# Design review: a minibinder against a GrpB family protein

## The starting design

The starting design was an 87-residue minibinder, modelled against a largely helical surface of a GrpB family protein from Bacillales.

Target sequence: MRTKGGDKLPDPILILPYTDEWAKEFHSIGCQLREALGNIALRIDHIGSTAVTGLAAKPVIDIQISVASFTPLAAFKAPLESLGFSYRVENPDKSKRYFREASGDKRVHIHVRQAGSWAEQLALLYRDFLRCHPDYCHRYEQVKYELAKKTNLIVNTIQNLKNRLYGKF

Starting binder sequence: MANRIRLIGFKEVKPGRYILRFRLTKPPTEEQLKQLIKLQMEILGLPPEDVEIDPEDYKEGTAVFEKKGLEATISKDGLTVEIKKVN

Backbone model:
Amino acid sequence: MRTKGGDKLPDPILILPYTDEWAKEFHSIGCQLREALGNIALRIDHIGSTAVTGLAAKPVIDIQISVASFTPLAAFKAPLESLGFSYRVENPDKSKRYFREASGDKRVHIHVRQAGSWAEQLALLYRDFLRCHPDYCHRYEQVKYELAKKTNLIVNTIQNLKNRLYGKF
Amino acid sequence: MANRIRLIGFKEVKPGRYILRFRLTKPPTEEQLKQLIKLQMEILGLPPEDVEIDPEDYKEGTAVFEKKGLEATISKDGLTVEIKKVN
Repeated sequence: MRTKGGDKLPDPILILPYTDEWAKEFHSIGCQLREALGNIALRIDHIGSTAVTGLAAKPVIDIQISVASFTPLAAFKAPLESLGFSYRVENPDKSKRYFREASGDKRVHIHVRQAGSWAEQLALLYRDFLRCHPDYCHRYEQVKYELAKKTNLIVNTIQNLKNRLYGKF
Repeated sequence: MANRIRLIGFKEVKPGRYILRFRLTKPPTEEQLKQLIKLQMEILGLPPEDVEIDPEDYKEGTAVFEKKGLEATISKDGLTVEIKKVN
């Protein structure tokens, strides 16, 4: 539900059960990325929660592309734009160069990072930790569902109160 | 030389309460430590927030972040970071 010019309610959080389709989507996009980037892409990694088999997540395909240098930017920017990804220069995290999917396409977030950088290491550490600790993944999954449930319940409660107070019947 | 990080220990002491231990090849910068803490908040499903680290606490090798049941400390030699979920 969208409100205009009024109170800002948090959007509902959408957490979906794991689906093997996320790995297939990454594989398909990864092939296109490799073809377009060639050896500019030292690594192309599926990262984030959708990279962890069995983990419920928001359905966003996060991809890390490891490069030797951000300079020249055009070396990876032009190929990525030819595939329809938009460069997000306004992103405040300058440890990466950030690209997003074209409007209306499936959500694919591209994180270009320097090979060996701290930020590159953290993205892989997160993925590899969760892949290696399925018991923790299951508990983390429960936390995600409970947080989403609480957020959505709060949104619904506020809306119901507004309806009662303003006589929507 | 790039700073490198490894997870060297994980112990869940109770459901939802755990200790993570990381080994670094160099003492982390303030920004590196902030990024590690923010990553752990994301893993825990905690709301995103700005992480602020008191430089004096960092230099003393004591608790450098303590919010929302999350505590991060750094060893005196700066090469071990321990993150605890305490609540």

Every structure and every verdict on binding here came from computation, not measurement.

The binder presented two strands and a helix. At one end of the site, its N3, I5, L24, Q32 and Q35 gathered around target W118, with backbone hydrogen bonds linking N3 and I5 to target Q121. In the middle, binder F22 lay against target L125, binder L7 and L20 against target F129, and binder L39 and I43 against target Y126. At the other end, binder F10 and Y18 met target Y136, and binder E12 formed a salt bridge with target R139.

Each variant was built on and compared with the best design so far, called the reference.

## Helix 1 and strand 1 around target W118

The triple swap Q32F/Q35F/L39V was predicted to diminish binding sharply. In the reference, both helix 1 glutamines rested against target W118, Q32 also made a backbone hydrogen bond to it, and L39 reached target Y126. The variant could not be placed reliably, so its contacts were unknown. Two rigid rings may have crowded the tryptophan, but the effect could not be assigned to any one swap.

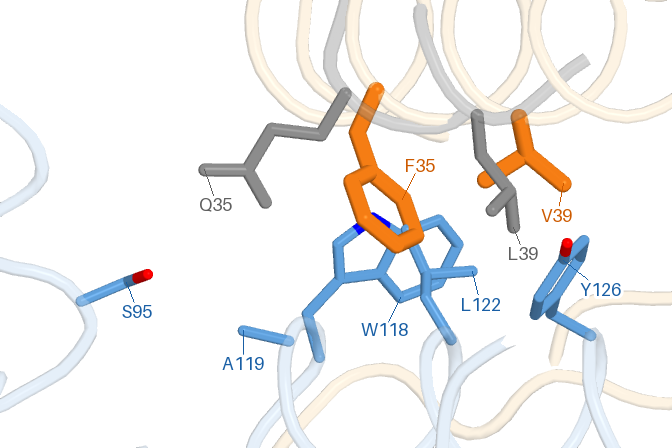
Q35F and L39V, overlaid on the reference pose near target W118, L122 and Y126, with old side chains in gray, new ones in orange and target residues in blue. Throughout, dashed lines are the polar contacts of just the one model drawn; the text goes by what most predictions agree on, which may be fewer bonds.

L36Y, in the same helix, also gave a far poorer predicted binder. The leucine had only grazed target W118 and L122, and with tyrosine no dependable pose emerged. Light contact need not mean spare room: the larger, more polar ring may have fitted neither the interface nor the binder's own core.

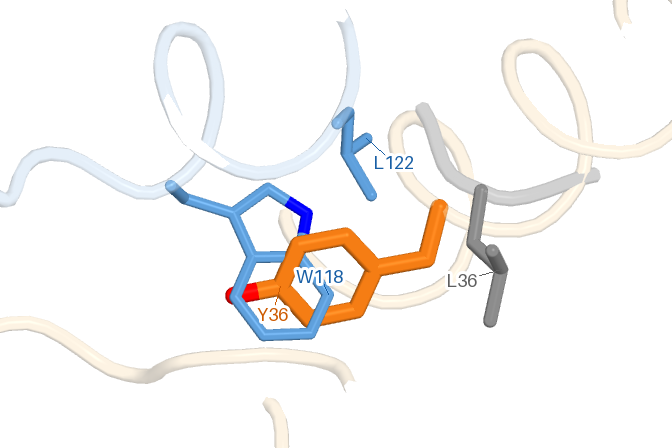
L36Y, overlaid on the reference pose beside target W118 and L122.

On strand 1, I5Y was expected to reduce affinity greatly. The isoleucine had nestled among target W118, Q121, L122 and L125 while hydrogen bonding to Q121 through the backbone. The variant had no trustworthy placement, which suggested that this mostly nonpolar hollow could not take a long ring tipped with a hydroxyl. The starting design remained the reference.

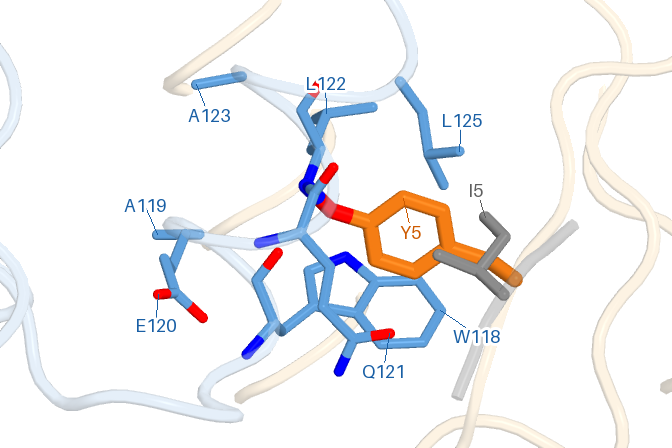
I5Y among target W118, Q121, L122 and L125.

## The R139 edge and the central patch

P15F was predicted to improve binding and was carried forward. This binder loop position only brushed target R139, with either side chain. Elsewhere, binder I43 gained a backbone hydrogen bond to target Y136, and binder R4 lost its contact with target Q121. Removing proline's backbone constraint may have let the binder settle differently, but the local contacts did not explain the gain.

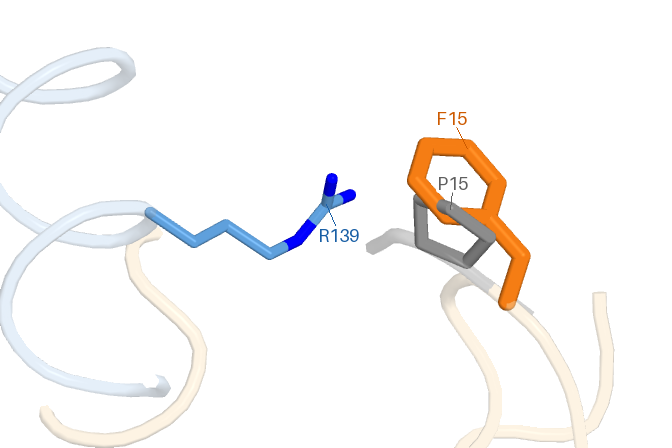
P15F next to target R139.

I5V/L39A/Q40T was expected to enhance affinity, and it became the reference. The smaller V5 kept target W118 and the backbone bond to Q121, but gave up its packing against Q121, L122 and L125. On helix 1, L39 had by then been touching target L122 and Y126, and alanine retained only L122. Position 40 had no lasting target contact before or after. Binder R4 regained target Q121, while binder L20 and I43 lost their packing against target F129 and Y136, respectively. Smaller side chains may have eased the fit despite the lost contacts, though the credit belonged to the three swaps as a set.

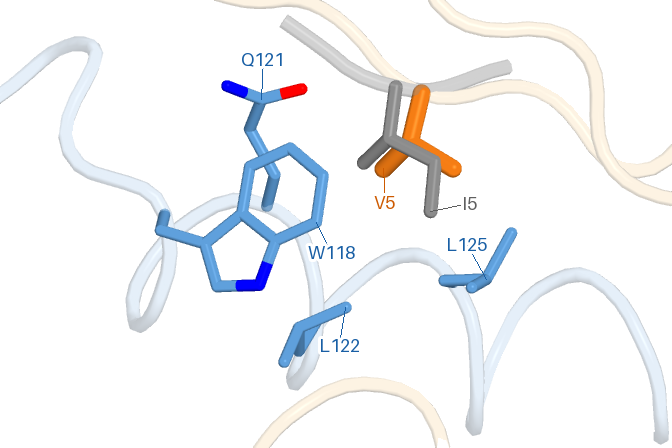
I5V with target W118, Q121, L122 and L125.

Y18F/Q32E/G45L was predicted to impair binding severely. On strand 2, Y18 had leaned on target Y136 and hydrogen bonded to R139, and phenylalanine held neither. E32 kept the glutamine's contacts with target W118, while L45 pressed against target R139 and Y140 from a loop where glycine had hardly reached the surface. Binder R4 and L36 picked up W118, but N3 lost both W118 and Q121, and I43 lost its bond to Y136. With both ends of the interface altered, this variant alone could not show which swap was responsible.

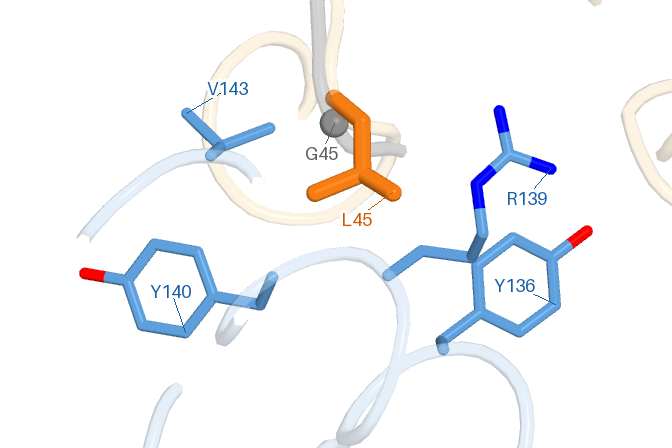
G45L near target Y136, R139, Y140 and V143, with the reference binder overlaid on the variant's pose.

A far poorer predicted binder also came from N3R/F10L/I43V. In the opening loop, arginine lost the asparagine's hold on target W118 and Q121. On strand 1, F10 had spanned target F129, H133 and Y136, whereas leucine merely skimmed F129. The binder shifted: V43 kept target Y126 but traded F129 and the Y136 bond for Y140 and backbone bonds to target S49 and K144. Binder L7, L20 and F22 found new contacts at target L125 or Y126, while R4 and Y18 lost their packing and V5 its bond to Q121. Changing several anchors together probably let the binder slide into a less favorable position.

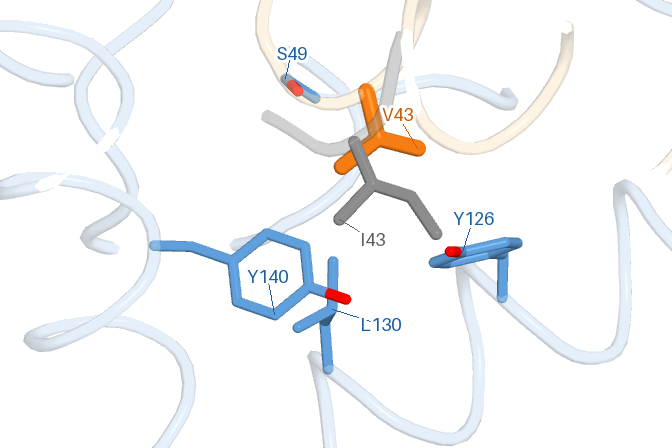
I43V near target S49, Y126, L130 and Y140, with the reference binder overlaid on the variant's pose.

## The helix face from W118 to L125

Q32E on its own was expected to reduce affinity steeply. Glutamate preserved the packing and the backbone bond with target W118, but the binder's opening segment rearranged. N3 let go of target W118 and Q121, R4 took over those contacts, and V5 lost its bond to Q121. Since glutamate and glutamine are nearly the same shape, the negative charge was the likely problem. This swap could have accounted for much of the loss with Y18F/Q32E/G45L.

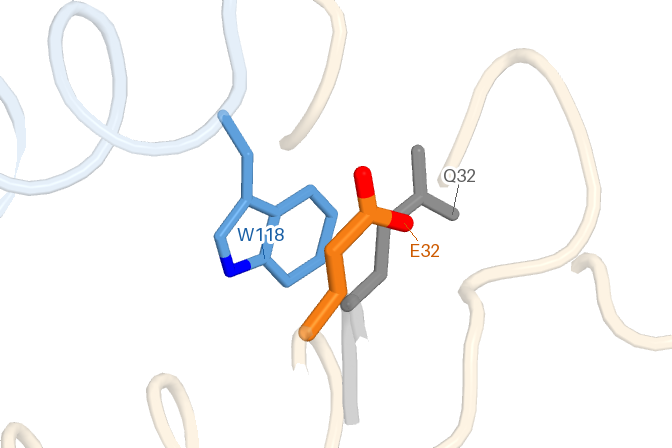
Q32E beside target W118.

V5L was predicted to boost binding, and leucine entered the reference. Like valine, it touched target W118 and kept the backbone bond to Q121. The new contact appeared elsewhere, between binder I43 and target L125. Leucine is longer and branches farther from the backbone, so it may have seated the strand and helix more comfortably without the bulk of tyrosine.

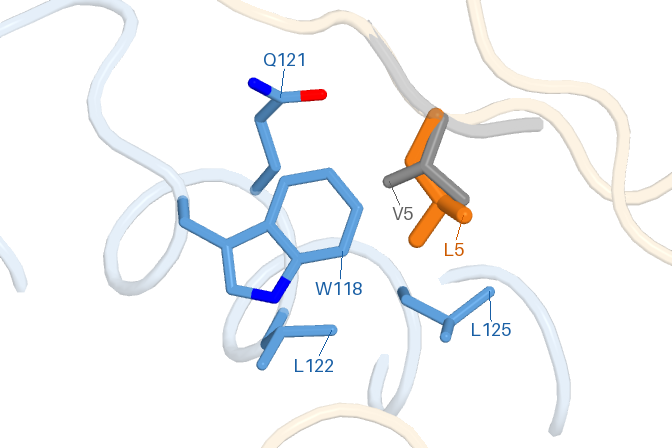
V5L among target W118, Q121, L122 and L125.

With F22H, the design became a much poorer predicted binder. The strand 2 phenylalanine had covered target L125, and the histidine variant yielded no credible pose. Histidine's ring nitrogens need hydrogen-bond partners that a leucine side chain cannot supply, so burying them here was probably costly.

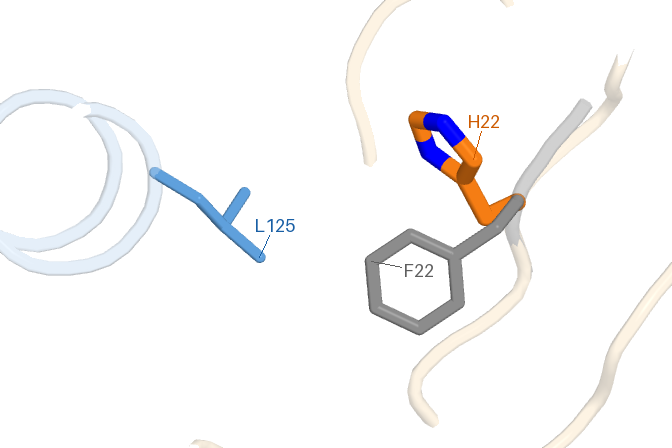
F22H, overlaid on the reference pose beside target L125.

L5Y/E12D/I43K was predicted to diminish binding drastically. In the reference, L5 met target W118, E12 paired with target R139, and I43 lay across target L125, Y126 and F129. The variant's placement was too uncertain to give contacts. Each swap was a plausible cause: tyrosine had already fared badly at position 5, aspartate shortened the reach to the arginine, and lysine put a charge against a hydrophobic patch.

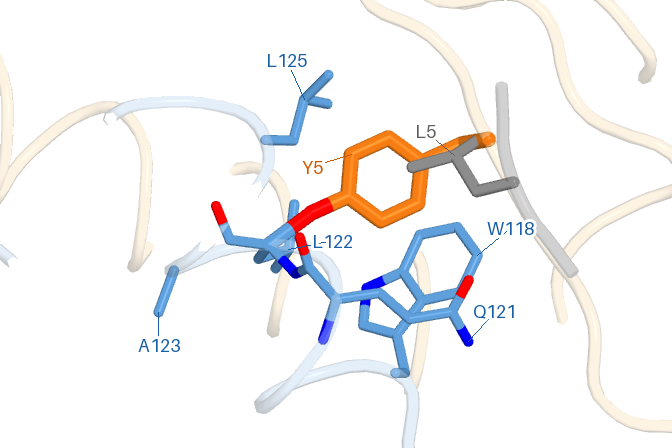
L5Y with target W118, Q121, L122 and L125.

Q32E, now made with leucine at position 5, was again predicted to impair binding heavily. This time E32 stayed against target W118 but lost the backbone bond to it, and binder L5 gained contact with target L122. The structural details differed between the two backgrounds while the penalty persisted, which pointed again to the charge more than to any one lost bond.

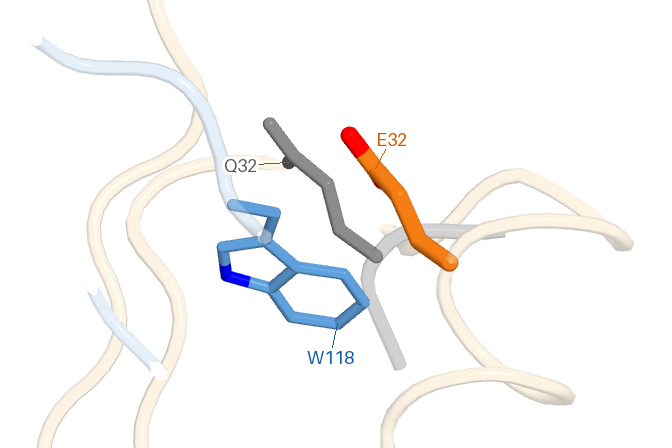
Q32E next to target W118.

In the opening loop, R4K was expected to reduce affinity by a wide margin. Arginine had rested on target Q121, whereas lysine made only glancing contact with Q121 and W118. Both are positively charged, so arginine's longer reach or broad, flat end may have mattered, although the contact change was small for so large an effect. The reference was still the design made by V5L.

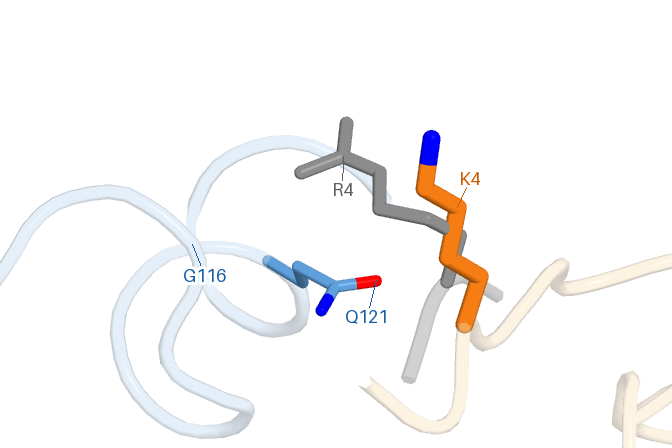
R4K near target G116 and Q121.

## The two ends of the interface

The reversal F15P was predicted to leave binding about the same, and F15 stayed. In this reference the phenylalanine lay against target R139. Proline lost that contact, and binder Y18 lost its hydrogen bond to the same arginine. Neither interaction seemed essential here, and the earlier benefit of P15F may have depended on the design in which it was made.

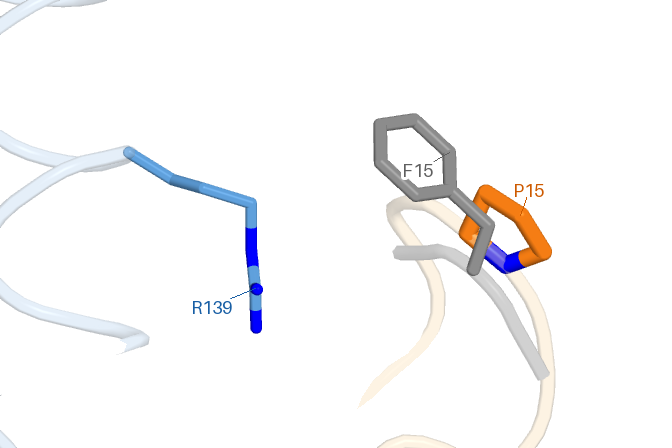
F15P beside target R139.

L5V/Q32E/L79K made a poorer predicted binder and was set aside. V5 touched target Q121 and L125 as well as W118, but binder I43 lost L125. E32 kept both interactions with W118, and loop position 79 had no persistent target contact with either side chain. The direction matched the single swaps at positions 5 and 32. The drop was milder than with Q32E alone, perhaps because lysine offset the added negative charge, but the contacts gave no clear reason.

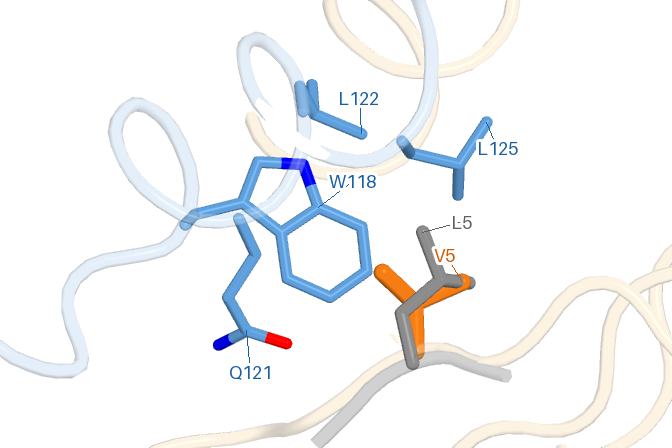
L5V among target W118, Q121, L122 and L125.

Expected affinity was essentially unchanged by G45L, so glycine was retained. It had only skirted target Y136, Y140, V143 and L147, while leucine settled against Y140, V143 and K144. The added contact at the rim may have been balanced by the loss of glycine's backbone freedom just after helix 1.

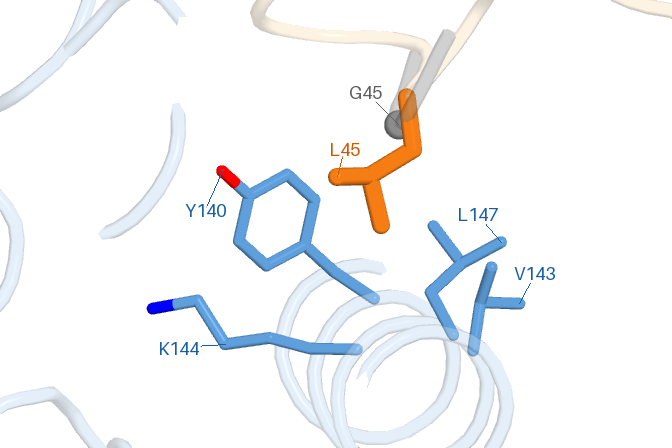
G45L with target Y140, V143, K144 and L147.

Y18F was predicted to diminish binding and was not kept. The ring still lay against target Y136, but without the hydroxyl it could not hydrogen bond to target R139. That bond had also vanished with F15P at little cost, so it was probably not the whole explanation. The hydroxyl may also have suited this polar edge or helped position the ring.

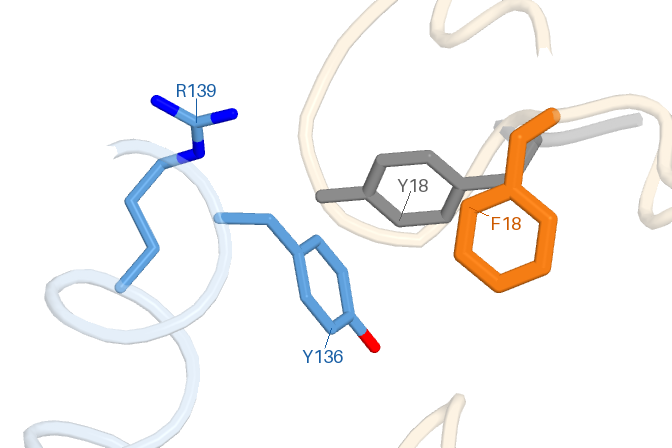
Y18F beside target Y136 and R139.

## The whole interface

The best design overall was the reference established by V5L. It differed from the starting design by I5L/P15F/L39A/Q40T and was a far better predicted binder, with a confidently modelled interface.

Final binder sequence: MANRLRLIGFKEVKFGRYILRFRLTKPPTEEQLKQLIKATMEILGLPPEDVEIDPEDYKEGTAVFEKKGLEATISKDGLTVEIKKVN

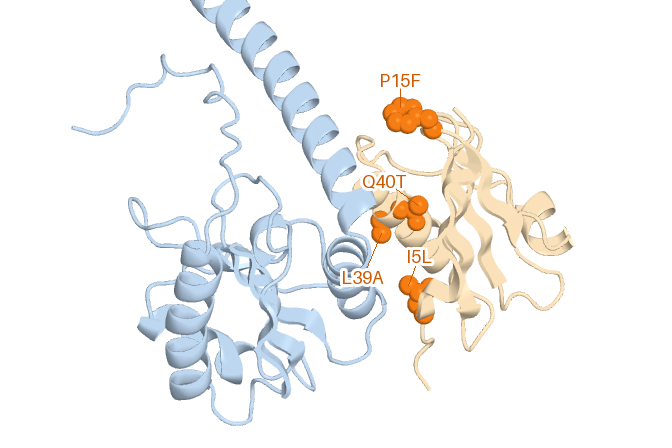
The final complex, with the target in pale blue, the binder in pale orange and the side chains changed by I5L/P15F/L39A/Q40T as orange spheres.

Around target W118 and Q121, the predictions favored an aliphatic side chain at binder position 5, with leucine ahead of valine, along with neutral glutamine at 32 and arginine at 4. Binder N3, L24 and Q35 completed that cluster, though none was varied alone. Across target L122, L125, Y126 and F129, the favored surface was nonpolar: binder F22 and I43, supported by L7, L20 and a small A39 that arrived with other swaps. Toward target Y136 and R139, tyrosine was preferred at binder position 18, alongside the aromatic F10 and the E12 salt bridge. Extra contact from loop positions 15 and 45 made little difference in the final background.

The predictions argued against tyrosine at binder positions 5 and 36, histidine at 22, lysine at 4 and a negative charge at 32. Less directly, they disfavored paired phenylalanines at 32 and 35 and a charge at 43. Overall, they favored a hydrophobic center of modest bulk, with closely matched polar side chains at either end.